# Reshaping a minibinder against head decoration protein

The target is head decoration protein: MQKVFNEGRHAAEFLLWEQGITYSRDNIVIVSGAGILKAGTVLGKITTGGKYKPSTATGSDGAQTAAAVLLYDVDATSADVKVAAITRGAEVNGKILAYDATVDDDAKKAAKAVQLAAVGIIVR

The starting binder is: DQKLKEEIFKIVLENFIAALKIVAEIMKRKAEGKEDEEEIDRELRNAMEFLENATRALKLAIELLNQ

Here is the predicted structure of the unmutated complex.
Amino acid sequence: MQKVFNEGRHAAEFLLWEQGITYSRDNIVIVSGAGILKAGTVLGKITTGGKYKPSTATGSDGAQTAAAVLLYDVDATSADVKVAAITRGAEVNGKILAYDATVDDDAKKAAKAVQLAAVGIIVR
Amino acid sequence: DQKLKEEIFKIVLENFIAALKIVAEIMKRKAEGKEDEEEIDRELRNAMEFLENATRALKLAIELLNQ
Repeated sequence: MQKVFNEGRHAAEFLLWEQGITYSRDNIVIVSGAGILKAGTVLGKITTGGKYKPSTATGSDGAQTAAAVLLYDVDATSADVKVAAITRGAEVNGKILAYDATVDDDAKKAAKAVQLAAVGIIVR
Repeated sequence: DQKLKEEIFKIVLENFIAALKIVAEIMKRKAEGKEDEEEIDRELRNAMEFLENATRALKLAIELLNQ
């Protein structure tokens, strides 16, 4: 019963609640070169092409605005990776989220929480 | 802490401004008419969704600042 509400063994560590698996999740593409990413990584969408990478603190490609949280560990070092992510309607544990290296202080992390809230992902 | 809220607002505002610039660049490219119409319209829809989300984030940051 609990696994149905929290979905996925890796996701259970950060995912507190979601509206529904088919609503809250999308299959997305992590861009080649993003490296090794942990479940719980805060992601942004690159507007040209629509692929995702770790959400940077600043930037101009679109990914500087957080838009998703990665559900599973991936290795996108040498290839694009199609993978599930939380994109809406969910609550996540902020203490165990993973951030891009540029998101390196409390204000930058809090800004990611505000951006995630704007798409319906609440950081607790 | 009001100083933290102000820092959050600054970051979110800068990212919103970047979203506006992306939309403006795509609209300029569309007006020039040199690119495939379906592809440029798809890019515009993606950029508009990005701008909408960035706007919502800015509104939330303003609300936080005013608490």

All structures and binding effects described here are computed, not measured.

## 1. E7Y and N15T

If the binder acquires E7Y and N15T, the complex is predicted to be far less stable. Both changes sit in the binder's first helix. Tyr7 keeps Glu7's contact with target Ala107 and adds Lys108, while Thr15 rests against target Thr65, giving up Asn15's hydrogen bond to the Gln64 backbone. Binder Ile11 and Val12 also lose some packing. Either change could be responsible, and the starting binder remains the parent sequence.

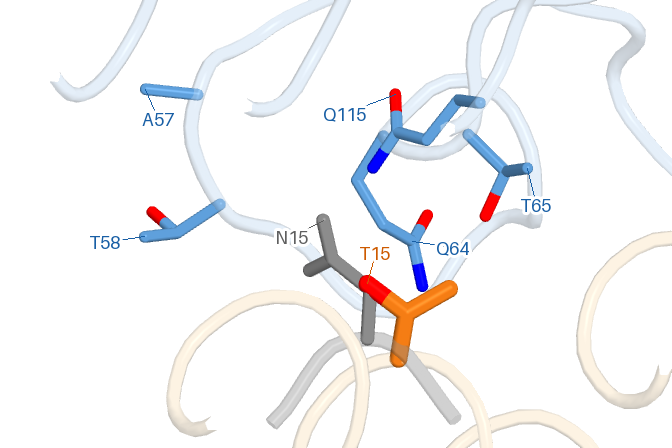
N15T near target Gln64 and Thr65, with the old side chain gray, the new one orange and target residues blue. Here and below, any dashes link polar atoms that lie close in one sampled model; a bond that most other predictions lack is treated as absent in the text.

## 2. I11Q and E49S

Swap in I11Q and E49S and the predicted binding ends up much weaker. Binder Ile11 lies against Ala107, Lys108 and Ala111 on a target helix, whereas Gln11 touches only Ala111. In the binder's second helix, Ser49 loses Glu49's glancing contact with target Lys45. A polar amide may suit the alanine-rich patch poorly, though its effect is not isolated. Both changes are dropped.

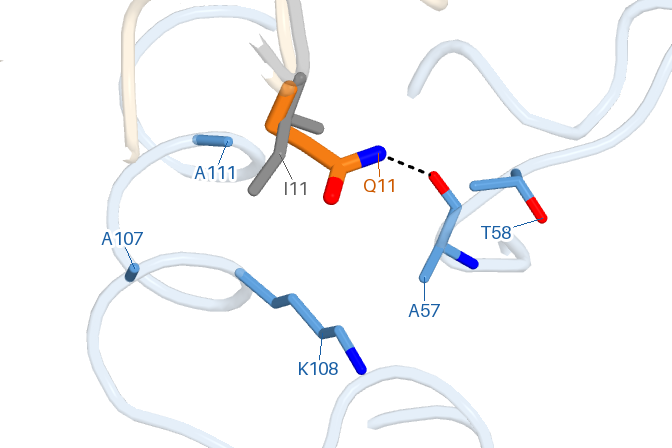
I11Q beside target Ala107, Lys108 and Ala111.

## 3. I11M and E49N

Here I11M and E49N sharply lower predicted binding. The variant cannot be placed reliably on the target, so its contacts offer no explanation. Methionine is hydrophobic, but longer and more flexible than isoleucine, and may fit less snugly against target Ala107 and Ala111. Asn49 removes a negative charge near target Lys45. The parent sequence stands.

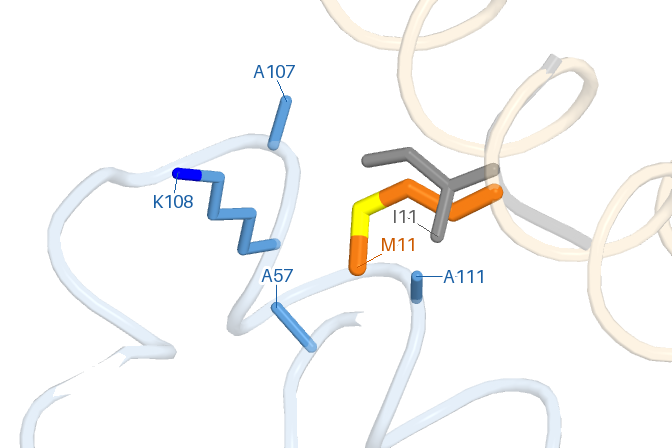
I11M laid onto the parent's pose, near target Ala107, Lys108 and Ala111.

## 4. I11F and A61W

With I11F and A61W, the complex is expected to be much less stable. Both changes put aromatic rings near the target helix, where binder Ala61 only grazes target Val114. Crowding is plausible, but there is no trustworthy model of the bound variant to show it. Neither change is kept.

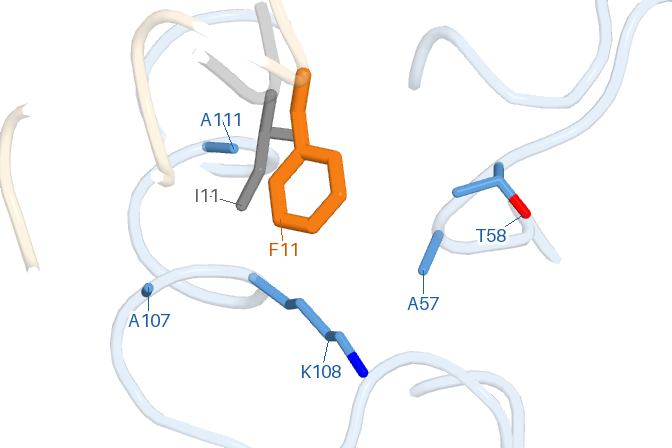
I11F next to target Ala107, Lys108 and Ala111.

## 5. I8N and I11F

Introducing I8N and I11F gives a far weaker predicted binder. Binder Ile8 normally covers target Ala110 and Ala111, whose methyl groups offer asparagine no hydrogen-bonding partner. That mismatch, the bulk of Phe11, or both may be the cause, although the variant's placement is uncertain. The parent sequence is unchanged.

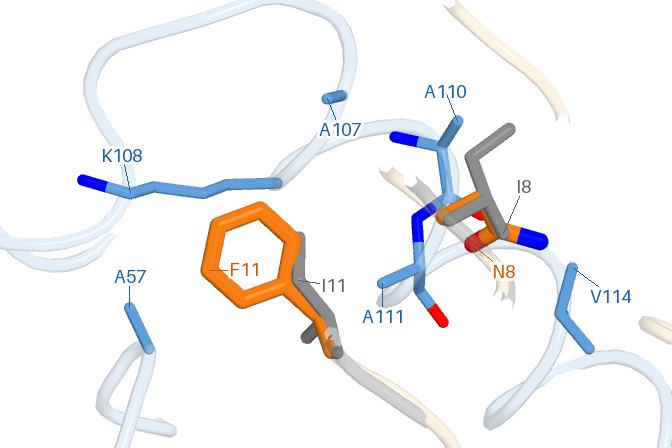
I8N and I11F with target Ala107, Ala110, Ala111 and Val114.

## 6. N15T and A19D

Together, N15T and A19D greatly reduce computed binding, and no dependable bound arrangement emerges. Threonine removes the amide that bonds to the backbone of target Gln64. Binder Ala19 has no lasting target contact, but aspartate there could bring an unwelcome charge near the same loop. Both variants carrying Thr15 fare badly, which casts suspicion on it without isolating it. These changes are discarded.

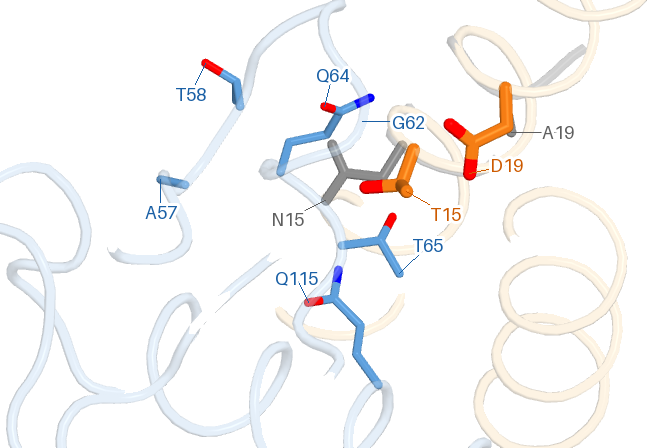
N15T and A19D laid onto the parent's pose, near target Gly62, Gln64 and Thr65.

## 7. I8V and V12E

Assuming the binder acquires I8V and V12E, the modelled complex becomes far more stable. The smaller Val8 still covers target Ala110 and Ala111 and now meets Val114. Glu12 keeps Val12's contact with target Val114, leaves Ala111 and hydrogen-bonds to Gln115.

Neighbors adjust too: binder Leu4 reaches target Asp106, binder Ile11 leaves target Ala107, and binder Asn15 switches its hydrogen bond from target Gln64 to Thr65. Trimming position 8 may let the helices settle together better, though the two changes are not separated here. This variant becomes the parent sequence.

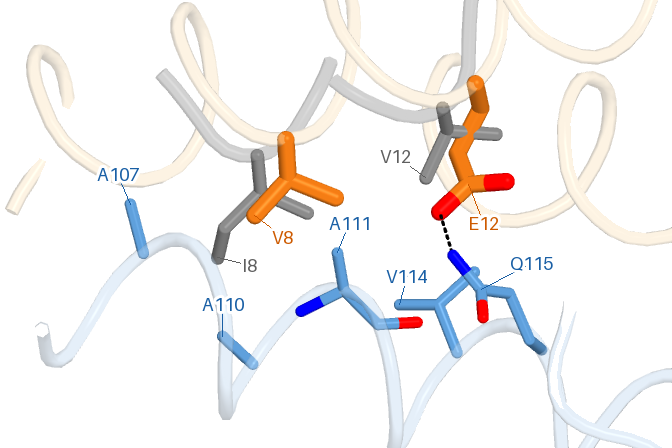
I8V and V12E facing target Ala110, Ala111, Val114 and Gln115.

## 8. I26V and F50N

Swap in I26V and F50N and the result is a stronger predicted binder. In the second helix, Phe50 leans on target Gly62 and Thr65. Asn50 instead hydrogen-bonds to Thr65 and the Gly62 backbone while touching target Thr47, so a compact side chain may suit these polar loops better than a ring. Binder Asn15 also returns to target Gln64.

Binder position 26 makes no consistent target contact before or after, but an indirect contribution remains possible. Both changes enter the parent sequence.

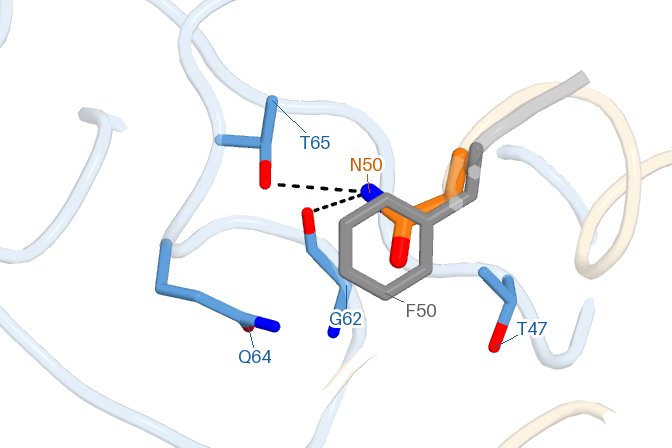
F50N among target Thr47, Gly62, Gln64 and Thr65.

## 9. E43T and R56M

Here E43T and R56M keep predicted binding about steady. These second-helix positions still touch target Thr48 and Ala118, respectively, but lose their hydrogen bonds to the backbones of target Gly49 and Ala118. Binder Arg29 gains a bond to target Thr48, which may compensate, or the lost bonds may be worth little. The parent sequence is retained.

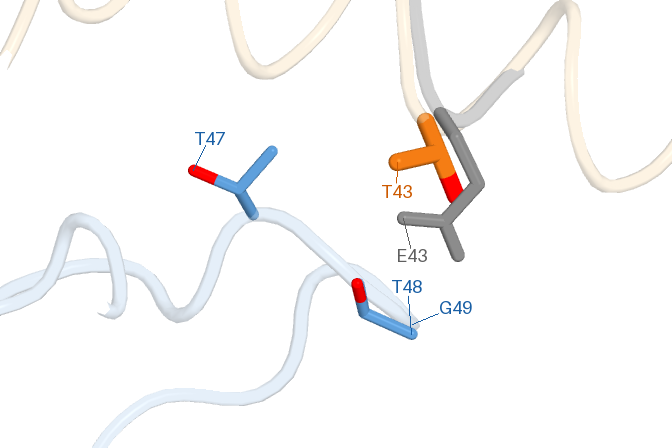
E43T beside target Thr47, Thr48 and Gly49.

## 10. N50H and A57W

Once the binder takes on N50H and A57W, the complex is predicted to be far less stable. His50 loses Asn50's hold on the target loops, and Trp57 loses the contact that binder Ala57 makes with target Gln115. First-helix contacts suffer as well, suggesting that one or both larger side chains displace the binder. Neither is carried forward.

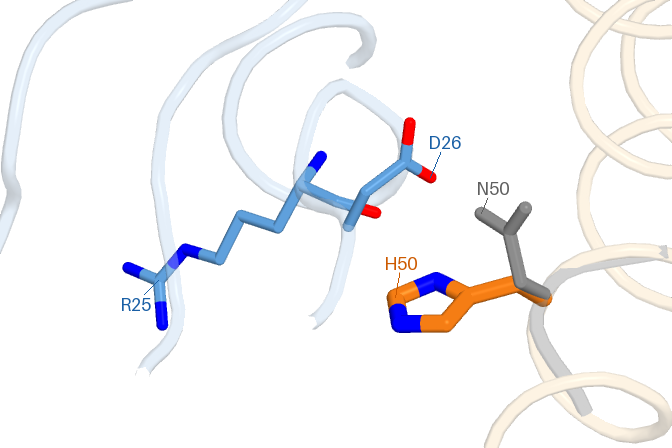
N50H with the parent binder laid onto the new pose, near target Arg25 and Asp26.

## 11. N15S and I22L

Put in N15S and I22L and the variant is expected to bind much like the parent sequence, which stays. Ser15 hydrogen-bonds to target Thr65 in place of Gln64, while Leu22 keeps target Thr47 but loses Ser60 and Asp61. Serine's tolerance hints that any trouble with threonine at binder position 15 comes from its branched shape rather than its hydroxyl.

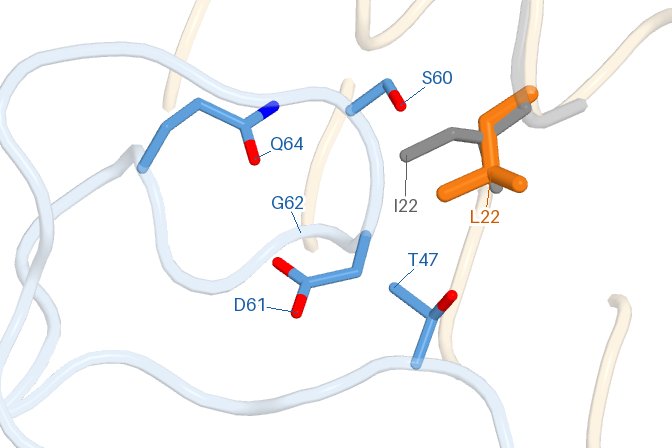
I22L near target Thr47, Ser60 and Asp61.

## 12. I11V and I22M

The pair I11V and I22M leaves computed binding roughly level and is not adopted. Met22 retains only target Thr47, while binder Ala18 picks up target Ser60. Val11 keeps target Ala111 but loses Lys108, as Gln11 does, so that loss alone is unlikely to explain variant 2. A compact, branched hydrophobic side chain may be what matters at binder position 11.

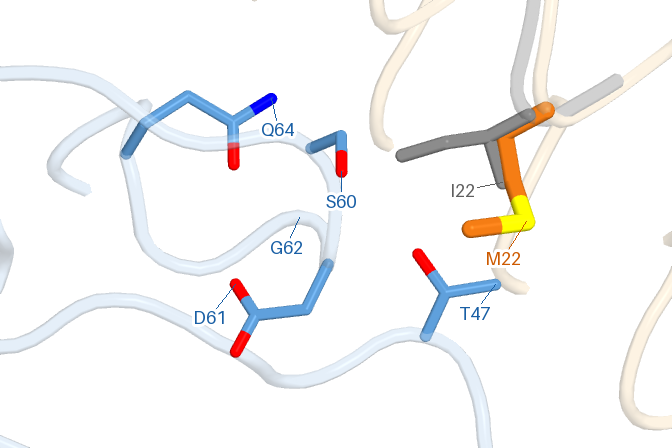
I22M alongside target Thr47, Ser60 and Asp61.

## 13. L4Y and V8F

If the binder gains L4Y and V8F, the modelled complex is much less stable. In the parent, Leu4 rests on target Asp106 and Ala107, and Val8 fits against target Ala110, Ala111 and Val114. Aromatic rings might wedge the helices apart, but the variant's position is too uncertain to tell. Both changes are set aside.

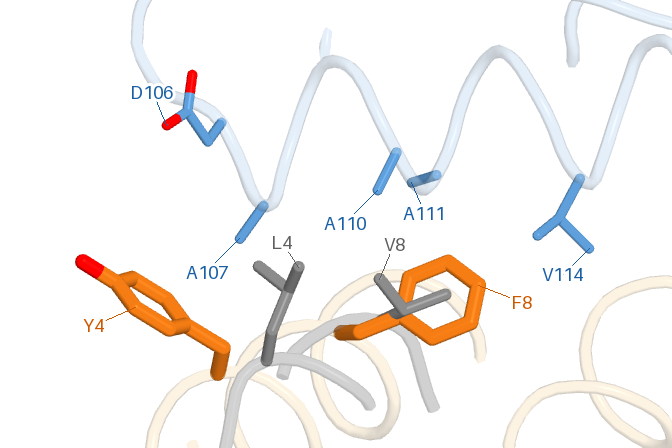
L4Y and V8F by target Asp106, Ala107, Ala110, Ala111 and Val114.

## 14. E12Q and N50V

Swap in E12Q and N50V and predicted affinity ends up close to that of the parent sequence, which is kept. Gln12 preserves the hydrogen bond to target Gln115 and also bonds to the Ala111 backbone, so a negative charge seems unnecessary. Val50 touches target Thr47 and Gly62 without Asn50's hydrogen bonds. Modest size may matter more there than polarity, although new contacts, including binder Glu14 against target Thr58, could mask a loss.

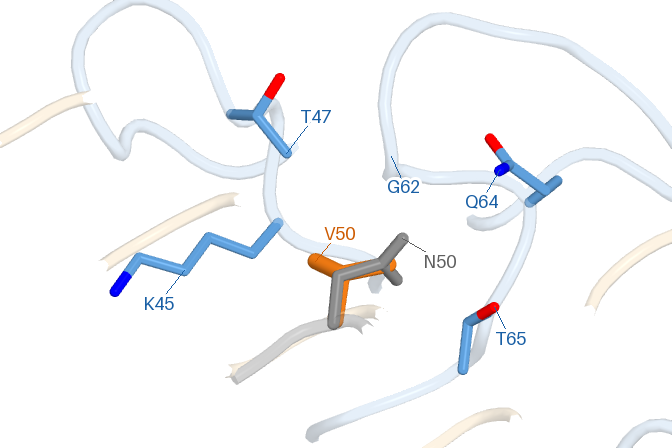
N50V among target Thr47, Gly62 and Thr65.

## 15. E12V and N53V

Here E12V and N53V hold modelled binding about steady, leaving the parent sequence in place. Restored Val12 exchanges target Val114 and Gln115 for Ala111. Val53, in the second helix, keeps Asn53's contact with target Val119 and adds Thr65. Either the extra packing offsets the missing hydrogen bond to Gln115, or that bond may contribute little.

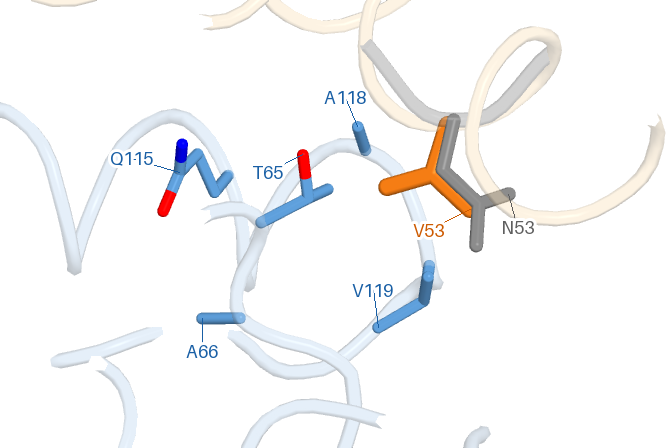
N53V near target Thr65 and Val119.

## 16. E12V and A18K

Given E12V and A18K, the complex is predicted to be about as stable as before. Val12 again sits on target Ala111, and Lys18, like the alanine it replaces, only brushes the target loop around Gly59 and Gln64. Since Val12 is tolerated again, I8V looks the likelier source of the gain in variant 7, though it is not tested alone. The parent sequence carries on.

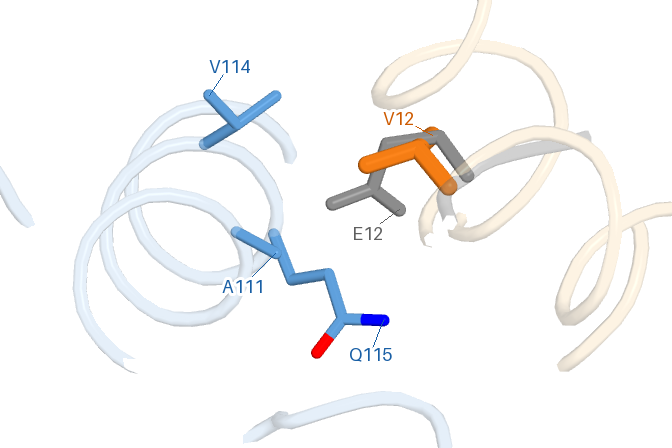
E12V facing target Ala111, Val114 and Gln115.

## 17. E43T and E49T

With E43T and E49T swapped in, the variant is computed to bind about as well as the parent sequence. Thr43 touches target Thr47 and Thr48 but loses the backbone bond to Gly49, and Thr49 gives up Glu49's salt bridge with target Lys45. Binder Arg29 again bonds to target Thr48, perhaps compensating. Salt bridges can also add little when water competes for the charges. Neither change is taken up.

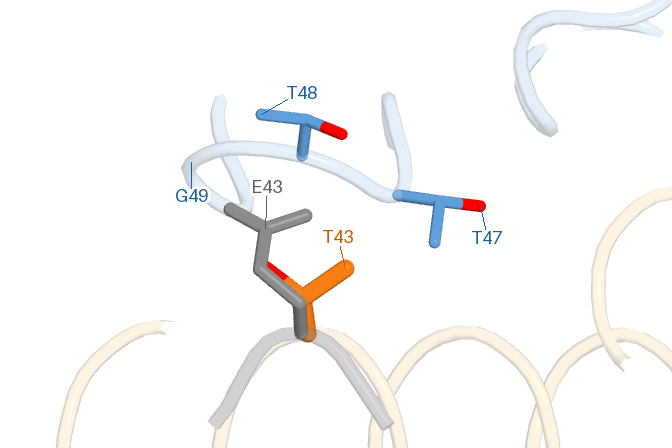
E43T next to target Thr47, Thr48 and Gly49.

## The final sequence and what the target wants

The best design overall is variant 8, which carries I8V, V12E, I26V and F50N and is predicted to bind far better than the start.

Its sequence is: DQKLKEEVFKIELENFIAALKIVAEVMKRKAEGKEDEEEIDRELRNAMENLENATRALKLAIELLNQ

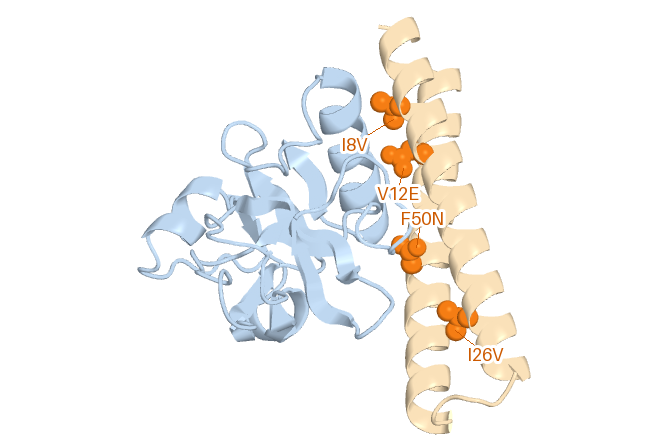
The whole final complex, with the target pale blue, the binder pale orange and side chains that differ from the start as orange spheres.

Against the target's alanine-rich helix, the predictions favor compact hydrophobic side chains: valine at binder position 8 and isoleucine or valine at 11, with Leu4 alongside. Binder position 12 accepts glutamate, glutamine or valine. Facing the target loop from Gly62 to Thr65, they favor asparagine or serine as a hydrogen-bonding partner at binder position 15, and a small side chain at 50, where asparagine bonds to the loop and valine is tolerated.

Binder Asn53, Arg56, Ala57 and Leu60 cover the target helix from Val114 to Val119, while binder Ile22, Glu43, Asn46 and Glu49 meet the target around Lys45 to Gly49. Of these, positions 22, 43, 49, 53 and 56 accept the alternatives tried with little net predicted effect.

The predictions disfavor variants with aromatic rings at binder positions 4, 7, 8, 11, 57 or 61, polar amides at 8 or 11, methionine at 11, threonine at 15, aspartate at 19 or histidine at 50. Each comes paired with another change, so individual blame is uncertain. Overall, they favor small, close-fitting side chains over added bulk.